The target is thioredoxin from Alphaproteobacteria: MSNLVSISDSDFEVQAIRSDLPVLLDFTASWCAPCKALLPALEDVAAAVAGRGRILKIDVDDNPDLAKRFEVRGVPTLILMKDGEVKERLMGQHSRGKLLAKFEQYIEEAN

The starting binder is a nanobody, numbered sequentially along its chain: QVQLVESGGGSAQPGGSLRLSCAVSGSNLDKSPYGWFRQAPGKQRELVARIISDGDEPNYADSVKGRFTISRDNGWNTVYLQSNSLKPEDSAVYYCNVAKGSYPDMVYPQYWGQGTQVTVSS

Structure prediction before any mutation:
């Protein structure tokens, strides 16, 4: 069972924009093999930052307008947000360590 | 360079049928996921159907299940949407989509056609 929360257009504002915590958006698709390969790293990061940050999955087939809003032209695309602002944009495969370090940077930056 | 051109749109009566076609140009698309999306005026774009080359069953929106069928030819140069039992609610611009893998970066860029209008009289 994945610890990652899936969201849609309908709950995006509350879950991501109005979040008190840094949020990593995982733009993904069911047909995307590299997205599936990334999931173990994302689950590890989600567990490591639990209570201090959130990882939210957004399926681009279910949410094409949300993907367009963030200019997501391919999957996987990871977007780190804090205080309703985009802070980082990462495309493709990334290691658990890199993702965690990026996330931890904005947790510490939250003052 | 991937290019997609939709055709087969037009007007239909309720209960009628249209067959949408998407001509795809580009190389190495044999295993790429193809899809059809649609957008009615004032509404968000929505997935209609997705087909994946490796034997997976097509995925359909609940609103079109049993009425629409996505398929592709053996050469993967053309994708079809057979749209049966049409309803006024099916009126929209229909867009063809393909996601092509990029193995060095492990990213699936997506490409879109310009769209074809389907109008079902009320």
């Amino acid at each position: 069972m994945s610890n990652l929360v899936s969201i849609s257009d309908s709950d995006f504002e509350v879950q991501a924009i109005r979040s008190d915590l840094p949020v990593l958006l995982d733009f993904t698709a069911s047909w995307c093999a590299p997205c599936k390969a990334l999931l173990p790293a994302l689950e590890d990061v989600a567990a490591a930052v639990a209570g201090r940050g959130r990882i939210l999955k957004i399926d681009v087939d279910d949410n094409p307008d949300l993907a367009k809003r963030f200019e997501v032209r391919g999957v996987p695309t990871l977007i780190l947000m804090k205080d309703g602002e985009v802070k980082e944009r990462l495309m493709g495969q990334h290691s658990r360590g890199k993702l965690l370090a990026k996330f931890e940077q904005y947790i510490e930056e939250a003052n | 360079q991937v290019q997609l051109v939709e055709s087969g749109g037009g007007s239909a009566q309720p209960g009628g049928s249209l067959r949408l076609s998407c001509a795809v140009s580009g190389s190495n698309l044999d295993k790429s996921p193809y899809g059809w999306f649609r957008q009615a005026p004032g509404k968000q774009r929505e997935l209609v159907a997705r087909i994946i080359s490796d034997g997976d069953e097509p995925n359909y929106a609940d609103s079109v299940k049993g009425r629409f069928t996505i398929s592709r030819d053996n050469g993967w140069n053309t994708v079809y949407l057979q749209s049966n039992s049409l309803k006024p609610e099916d009126s929209a611009v229909y867009y063809c989509n393909v996601a092509k893998g990029s193995y060095p970066d492990m990213v699936y860029p997506q490409y879109w056609g310009q769209g074809t209008q389907v109008t079902v009289s009320s």

All structures and outcomes here are computational predictions, untested by experiment.

Q: In the binder's CDR3 loop, Met106 rests against the target's Pro34 and Gln93, and Val107 against Gly74 and Met91. Do Met106→Gly and Val107→Met hurt predicted binding?

A: No, they help, and this mutant becomes the best design so far. Gly106 only grazes the target, while Met107 adds contact with target Val75. The longer side chain may fill that surface better, though neither substitution is tested alone.

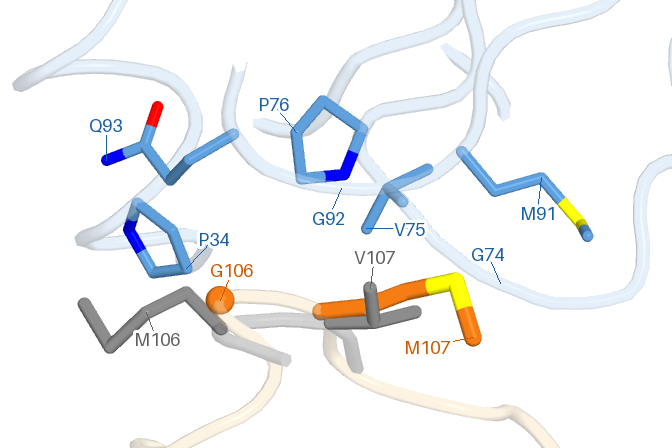
Val107→Met and Met106→Gly near target Gly74, Val75 and Met91, with old side chains gray, new ones orange and target residues blue. The close-ups each come from a single predicted structure, whose polar contacts are dashed; the discussion ignores those that don't recur across predictions.

Q: The binder's Arg50 (CDR2) forms a salt bridge with target Asp61, and its Gln110 (CDR3) a backbone hydrogen bond with target Arg73. Both touch target Trp31. How do Arg50→Phe and Gln110→Arg affect predicted affinity?

A: It falls sharply, and no reliable complex emerges. Phenylalanine cannot form the salt bridge, and Arg110 would bring positive charge near the target's Arg73. Either could be responsible.

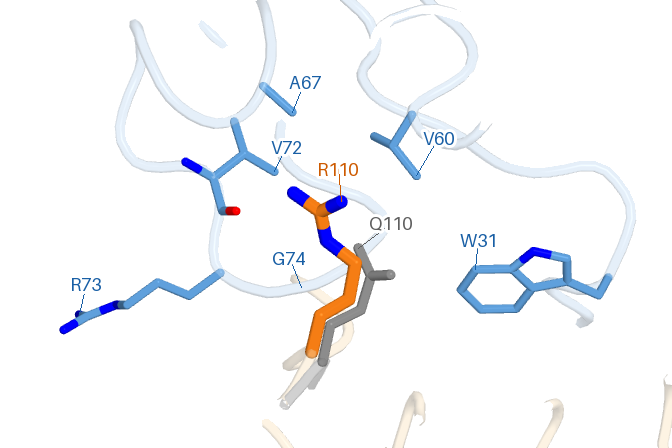
Gln110→Arg overlaid on the earlier pose, near target Trp31 and Arg73.

Q: Binder Gly106 skims target Pro34 and its surroundings, and Met107 lies on target Gly74, Val75 and Met91. In the model, do Gly106→Tyr and Met107→Ile tighten or loosen the complex?

A: They loosen it greatly, leaving the binder's placement uncertain. A bulky ring and a branched side chain may crowd this stretch of loop.

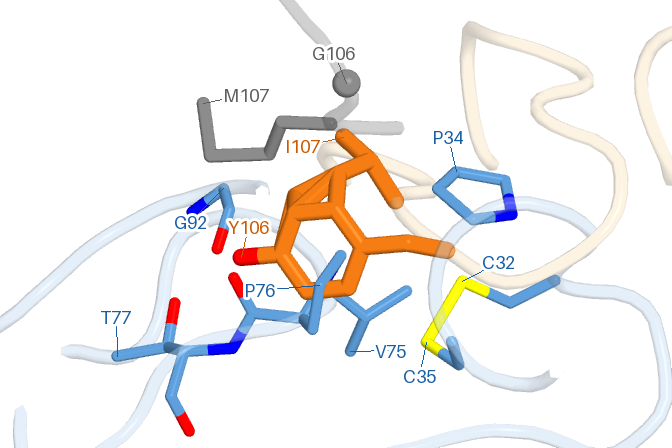
Met107→Ile and Gly106→Tyr overlaid on the earlier pose, near target Pro34, Val75 and Pro76.

Q: Tyr108, in CDR3, touches the target's Trp31 and Pro34 and hydrogen-bonds to Val75, backbone to backbone. Does Tyr108→Val hurt predicted binding?

A: No, it helps, and Val108 is carried forward. The same contacts remain, so they do not explain the gain. Valine's preference for an extended backbone may suit the pairing with target Val75.

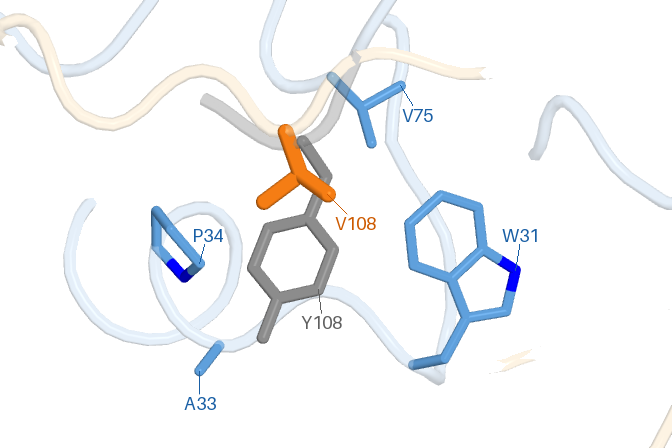
Tyr108→Val beside target Trp31, Pro34 and Val75.

Q: Ile52, in CDR2, leans on the target's Trp31. What does Ile52→Thr do to predicted affinity?

A: Nothing discernible, so Ile52 stays. Threonine keeps the contact, suggesting that a smaller, more polar side chain suffices here.

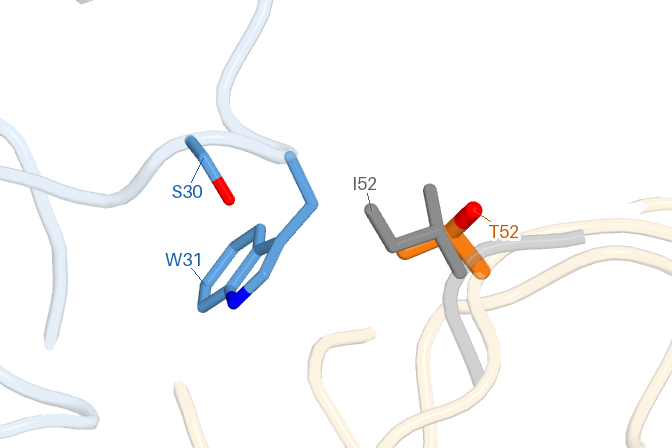
Ile52→Thr beside target Ser30 and Trp31.

Q: Binder Gly106 lightly brushes the target, while Val108 touches target Trp31 and Pro34 and pairs with the Val75 backbone. Do Gly106→Asp and Val108→Arg tighten or loosen the modelled complex?

A: They loosen it severely, and the model finds no convincing arrangement. Placing charges against this largely nonpolar patch is probably costly.

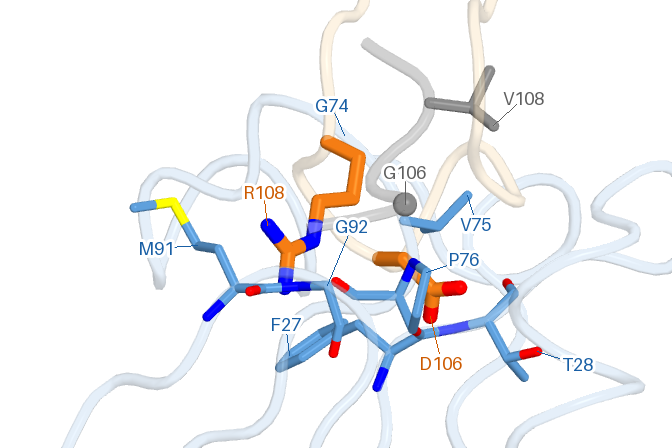
Val108→Arg and Gly106→Asp overlaid on the earlier pose, near target Val75, Pro76 and Met91.

Q: Binder Gly106 makes only glancing contact, and Met107 covers target Gly74, Val75 and Met91. Do Gly106→Ser and Met107→Leu hurt predicted binding?

A: Yes, badly, with no dependable pose. These are modest chemical changes, so the loop may be sensitive to losing glycine's flexibility, methionine's unbranched shape, or both.

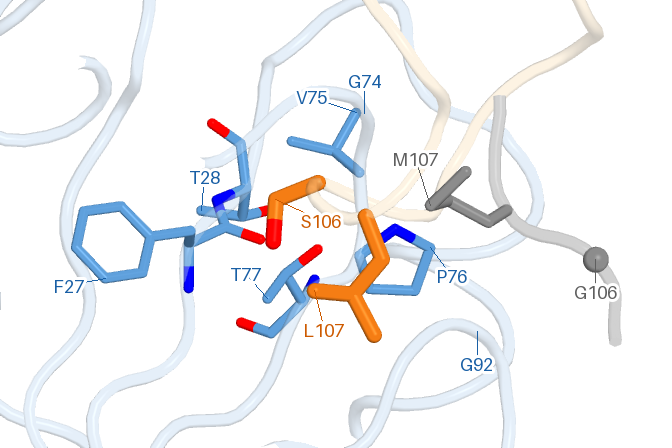
Met107→Leu and Gly106→Ser overlaid on the earlier pose, near target Gly74, Val75 and Pro76.

Q: In CDR3, Ala99 touches the target's Trp31, and Val108 its Trp31, Pro34 and Val75. How do Ala99→Tyr and Val108→Leu affect predicted affinity?

A: It barely moves, and neither is kept. Tyr99 also reaches target Val60, Gly74 and Val75, and Leu108 adds Cys32. Binder Gln110 gains contacts with target Val72 and Arg73 but leaves Trp31, and binder Asp105 loses its backbone bond to target Gln93. The gains and losses may cancel.

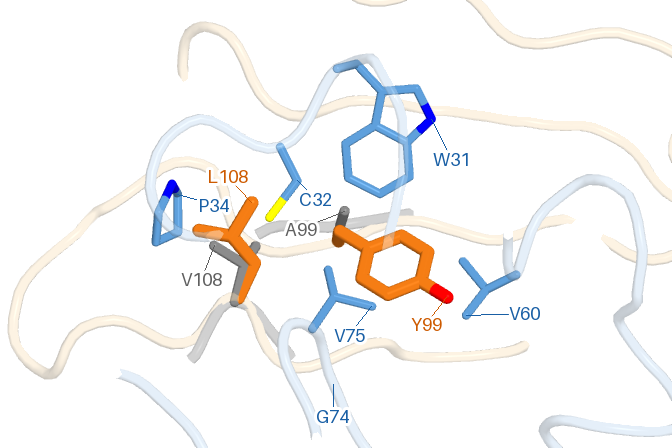
Val108→Leu and Ala99→Tyr around target Trp31, Pro34 and Val60.

Q: Asp105, in CDR3, shares a backbone hydrogen bond with the target's Gln93. Does Asp105→Ser tighten or loosen the modelled complex?

A: Neither, so Asp105 stays. Serine keeps that bond and adds one to the backbone of target Met91, apparently without net benefit.

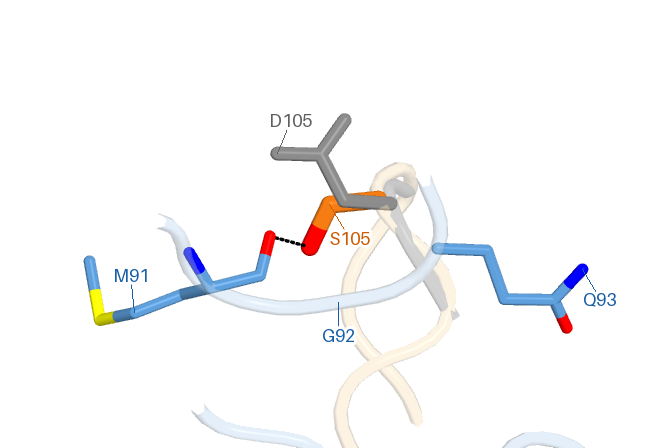
Asp105→Ser beside target Met91, Gly92 and Gln93.

Q: Binder Ala99 touches target Trp31, and Asp105 pairs with the backbone of target Gln93. Do Ala99→Thr and Asp105→Asn hurt predicted binding?

A: No, it is essentially unchanged, and the mutant is set aside. Thr99 still meets Trp31, and Asn105, like serine, adds a hydrogen bond to the target's Met91 backbone. That bond again seems to count for little.

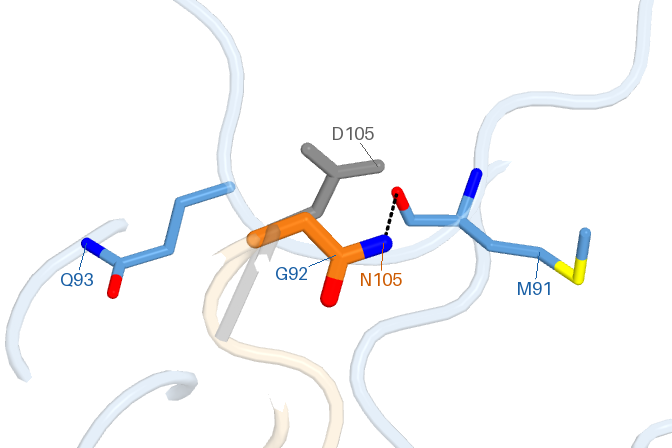
Asp105→Asn beside target Met91, Gly92 and Gln93.

Q: Binder Ile52 and Gln110 both touch target Trp31, and Gln110 pairs with the backbone of target Arg73. What do Ile52→Leu and Gln110→His do to predicted affinity?

A: It decreases, and both are dropped. The old contacts persist, while His110 adds packing against target Val60 and Arg73 and a hydrogen bond to the Val72 backbone. The contacts do not account for the loss.

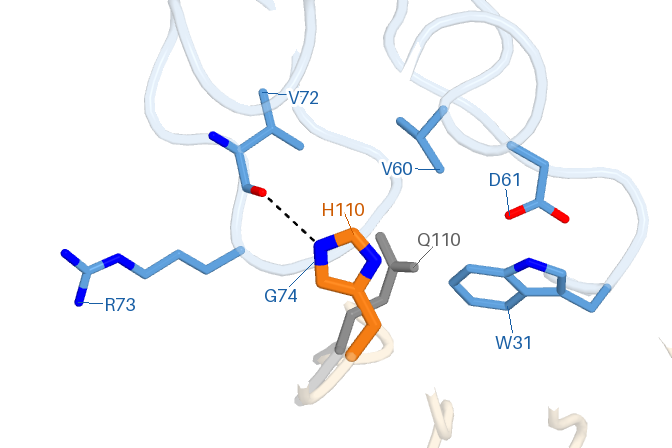
Gln110→His among target Trp31, Val60, Val72 and Arg73.

Q: Binder Asp105 pairs with the backbone of target Gln93, and Met107 lies on target Gly74, Val75 and Met91. In the model, do Asp105→Asn and Met107→Trp tighten or loosen the complex?

A: They tighten it, making this the best design so far. Trp107 extends the packing to target Arg73 and Gly92 and hydrogen-bonds to Thr77 and the Gly74 backbone. Asn105 bonds to the target's Met91 backbone, while binder Val108 leaves Trp31. Since Asn105 brought no gain when paired with Thr99, tryptophan's broad ring is the likelier cause, though it is not isolated.

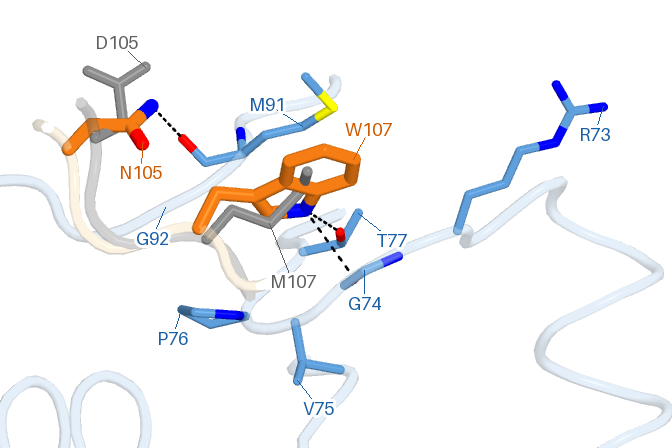
Met107→Trp and Asp105→Asn near target Gly74, Thr77 and Met91.

Q: Binder Arg50 touches target Trp31 and forms a salt bridge with Asp61, while Gly106 grazes target Pro34 and Gln93. Do Arg50→Lys and Gly106→Asp hurt predicted binding?

A: Yes, and neither is kept. Lys50 retains the salt bridge but loses Trp31, so charge alone may not replace arginine. Asp106 meets target Pro34 and hydrogen-bonds to Gln93, but binder Asn105 loses its bond to Met91, hinting at a shifted loop.

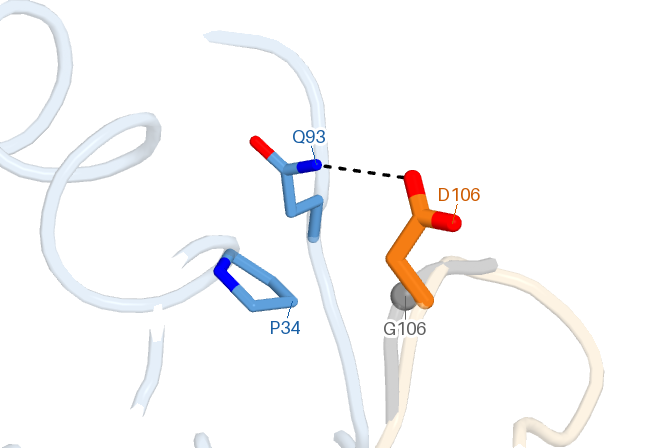
Gly106→Asp beside target Pro34 and Gln93.

Q: Pro33, in CDR1, rests on target Trp31, and binder Trp107 spans the target's Arg73 to Val75, Thr77, Met91 and Gly92. How do Pro33→Ala and Trp107→Met affect predicted affinity?

A: It decreases, so Pro33 and Trp107 stay. Ala33 still touches Trp31, but Met107 covers less of the target and lacks tryptophan's hydrogen bonds. Binder Asn105 also loses its bonds to target Met91 and Gln93. This supports a role for tryptophan, although Ala33 may contribute to the loss.

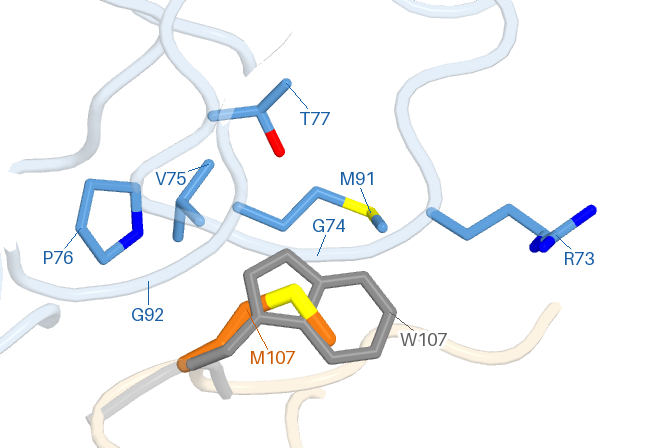
Trp107→Met near target Gly74, Thr77 and Met91.

Q: Binder Pro33 and Arg50 both contact target Trp31, and Arg50 pairs with Asp61. Do Pro33→Leu and Arg50→Tyr tighten or loosen the modelled complex?

A: They loosen it drastically, and no trustworthy pose remains. Tyrosine cannot supply the salt bridge, and leucine may fit poorly beside Trp31.

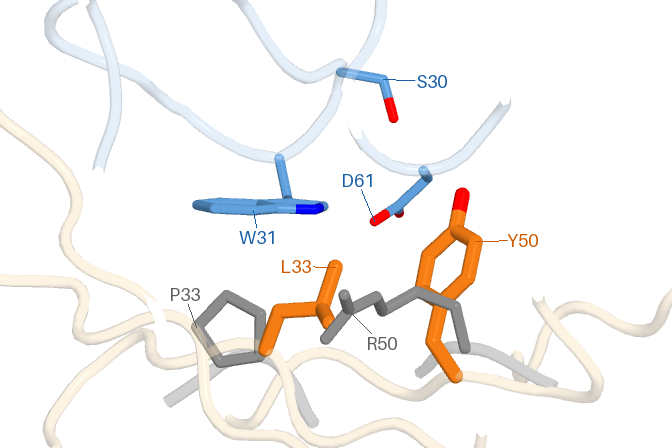
Arg50→Tyr and Pro33→Leu overlaid on the earlier pose, near target Trp31 and Asp61.

Q: Binder Ala99 touches target Trp31, as does Arg50, the partner of target Asp61. Do Arg50→Trp and Ala99→Gly hurt predicted binding?

A: Yes, severely, and the binder cannot be placed with confidence. Every mutant with an aromatic residue at 50 shares this result, which points to the lost salt bridge or added bulk, though each carries another substitution.

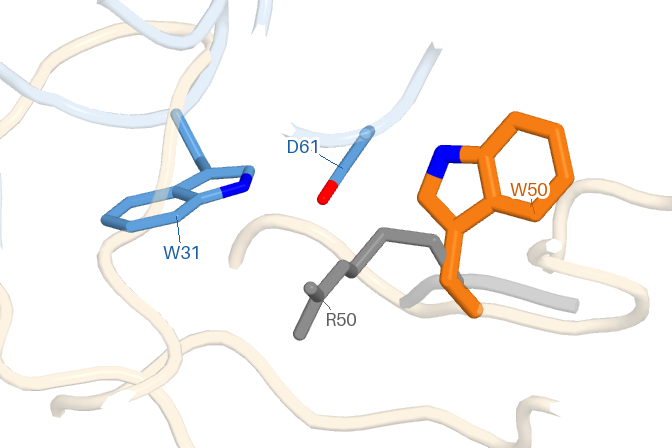
Arg50→Trp overlaid on the earlier pose, near target Trp31 and Asp61.

Q: In CDR3, Ala99 touches target Trp31, and Pro109 brushes target Arg73 and Gly74. What do Ala99→Ile and Pro109→Val do to predicted affinity?

A: It decreases, and both are dropped. Ile99 keeps its contact and Val109 settles against target Arg73, so lost packing is not the explanation. Proline may have been holding the loop in shape.

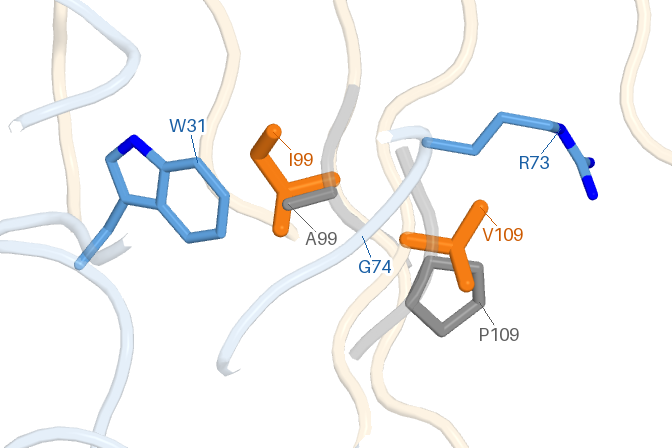
Pro109→Val and Ala99→Ile near target Trp31, Arg73 and Gly74.

Q: Binder Pro33 lies on target Trp31, and Asn105 hydrogen-bonds to the backbones of target Met91 and Gln93. Do Pro33→Leu and Asn105→Thr tighten or loosen the modelled complex?

A: They loosen it greatly. Leu33 still touches Trp31, but binder Ile52 no longer does. Thr105 makes no lasting contact, binder Gly106 takes over the bond to target Gln93, and Trp107 trades its backbone partner Gly74 for Pro76. Both sides of the interface appear disturbed.

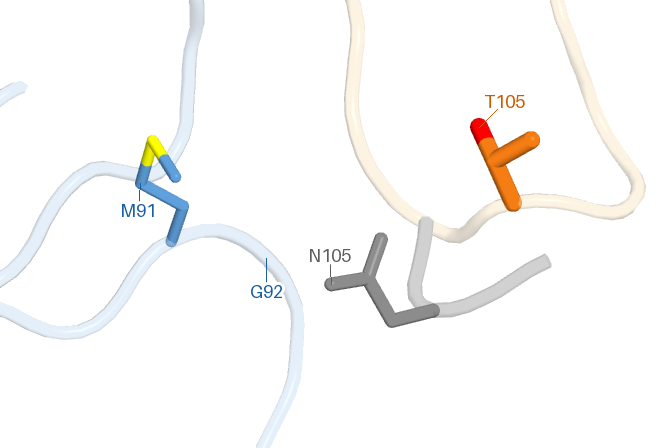
Asn105→Thr near target Met91 and Gly92.

Q: Binder Asn105 bonds to the backbones of target Met91 and Gln93, and Gly106 skims the neighboring surface. Do Asn105→Arg and Gly106→Phe hurt predicted binding?

A: Yes, and neither is kept. Arg105 only brushes target Pro34 and Gln93, while Phe106 lies against Gln93 and takes over its backbone bond. The larger side chains probably force the loop to rearrange.

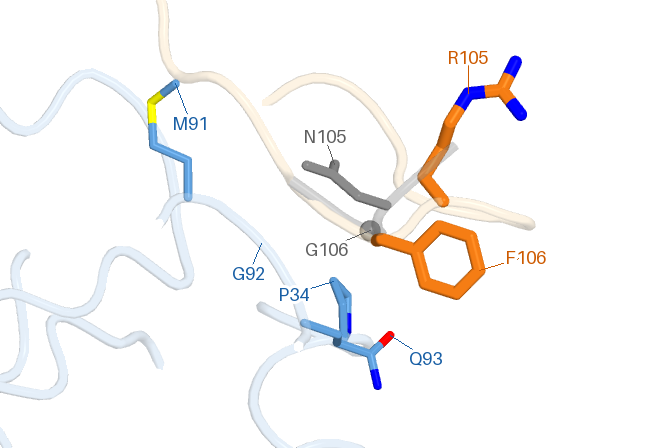
Gly106→Phe and Asn105→Arg near target Pro34, Met91 and Gln93.

The best design overall carries Asp105→Asn, Met106→Gly, Val107→Trp and Tyr108→Val, and is predicted to bind far better than the start: QVQLVESGGGSAQPGGSLRLSCAVSGSNLDKSPYGWFRQAPGKQRELVARIISDGDEPNYADSVKGRFTISRDNGWNTVYLQSNSLKPEDSAVYYCNVAKGSYPNGWVPQYWGQGTQVTVSS

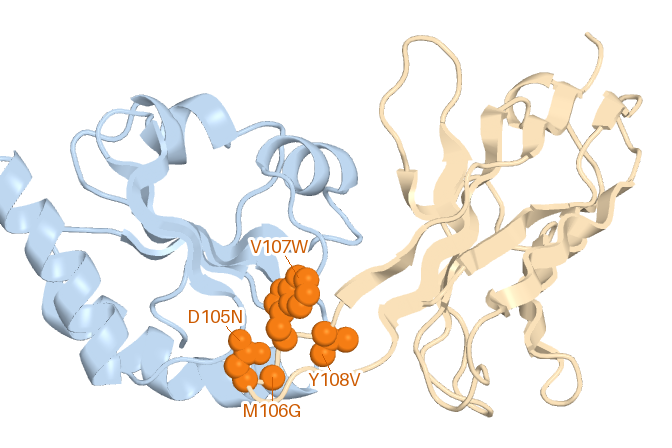
The final complex, with the target pale blue, the binder pale orange and side chains that differ from the start as orange spheres.

Against this target, the predictions favor a CDR3 whose backbone pairs with target Gln93, Val75 and Arg73 through binder positions 105, 108 and 110. They favor a small polar residue such as asparagine at 105, glycine at 106, tryptophan at 107 across target Gly74 and Met91, and a compact nonpolar valine at 108, followed by the original Pro109 and Gln110.

The target's Trp31 is best surrounded by the binder's Pro33, Arg50, Ile52, Ala99 and Gln110, with some latitude at 52 and 99 and with Arg50 also pairing with target Asp61. The binder's framework residues Phe37, Gln44, Arg45 and Leu47 cover target Asp61, Pro64 and Asp65, but were never varied.

The predictions disfavor aromatics at 50, leucine at 33, replacing Gly106, isoleucine or leucine at 107, and arginine at 108 or 110, although all of these come from paired substitutions. Extra contacts alone do not reliably improve predicted binding.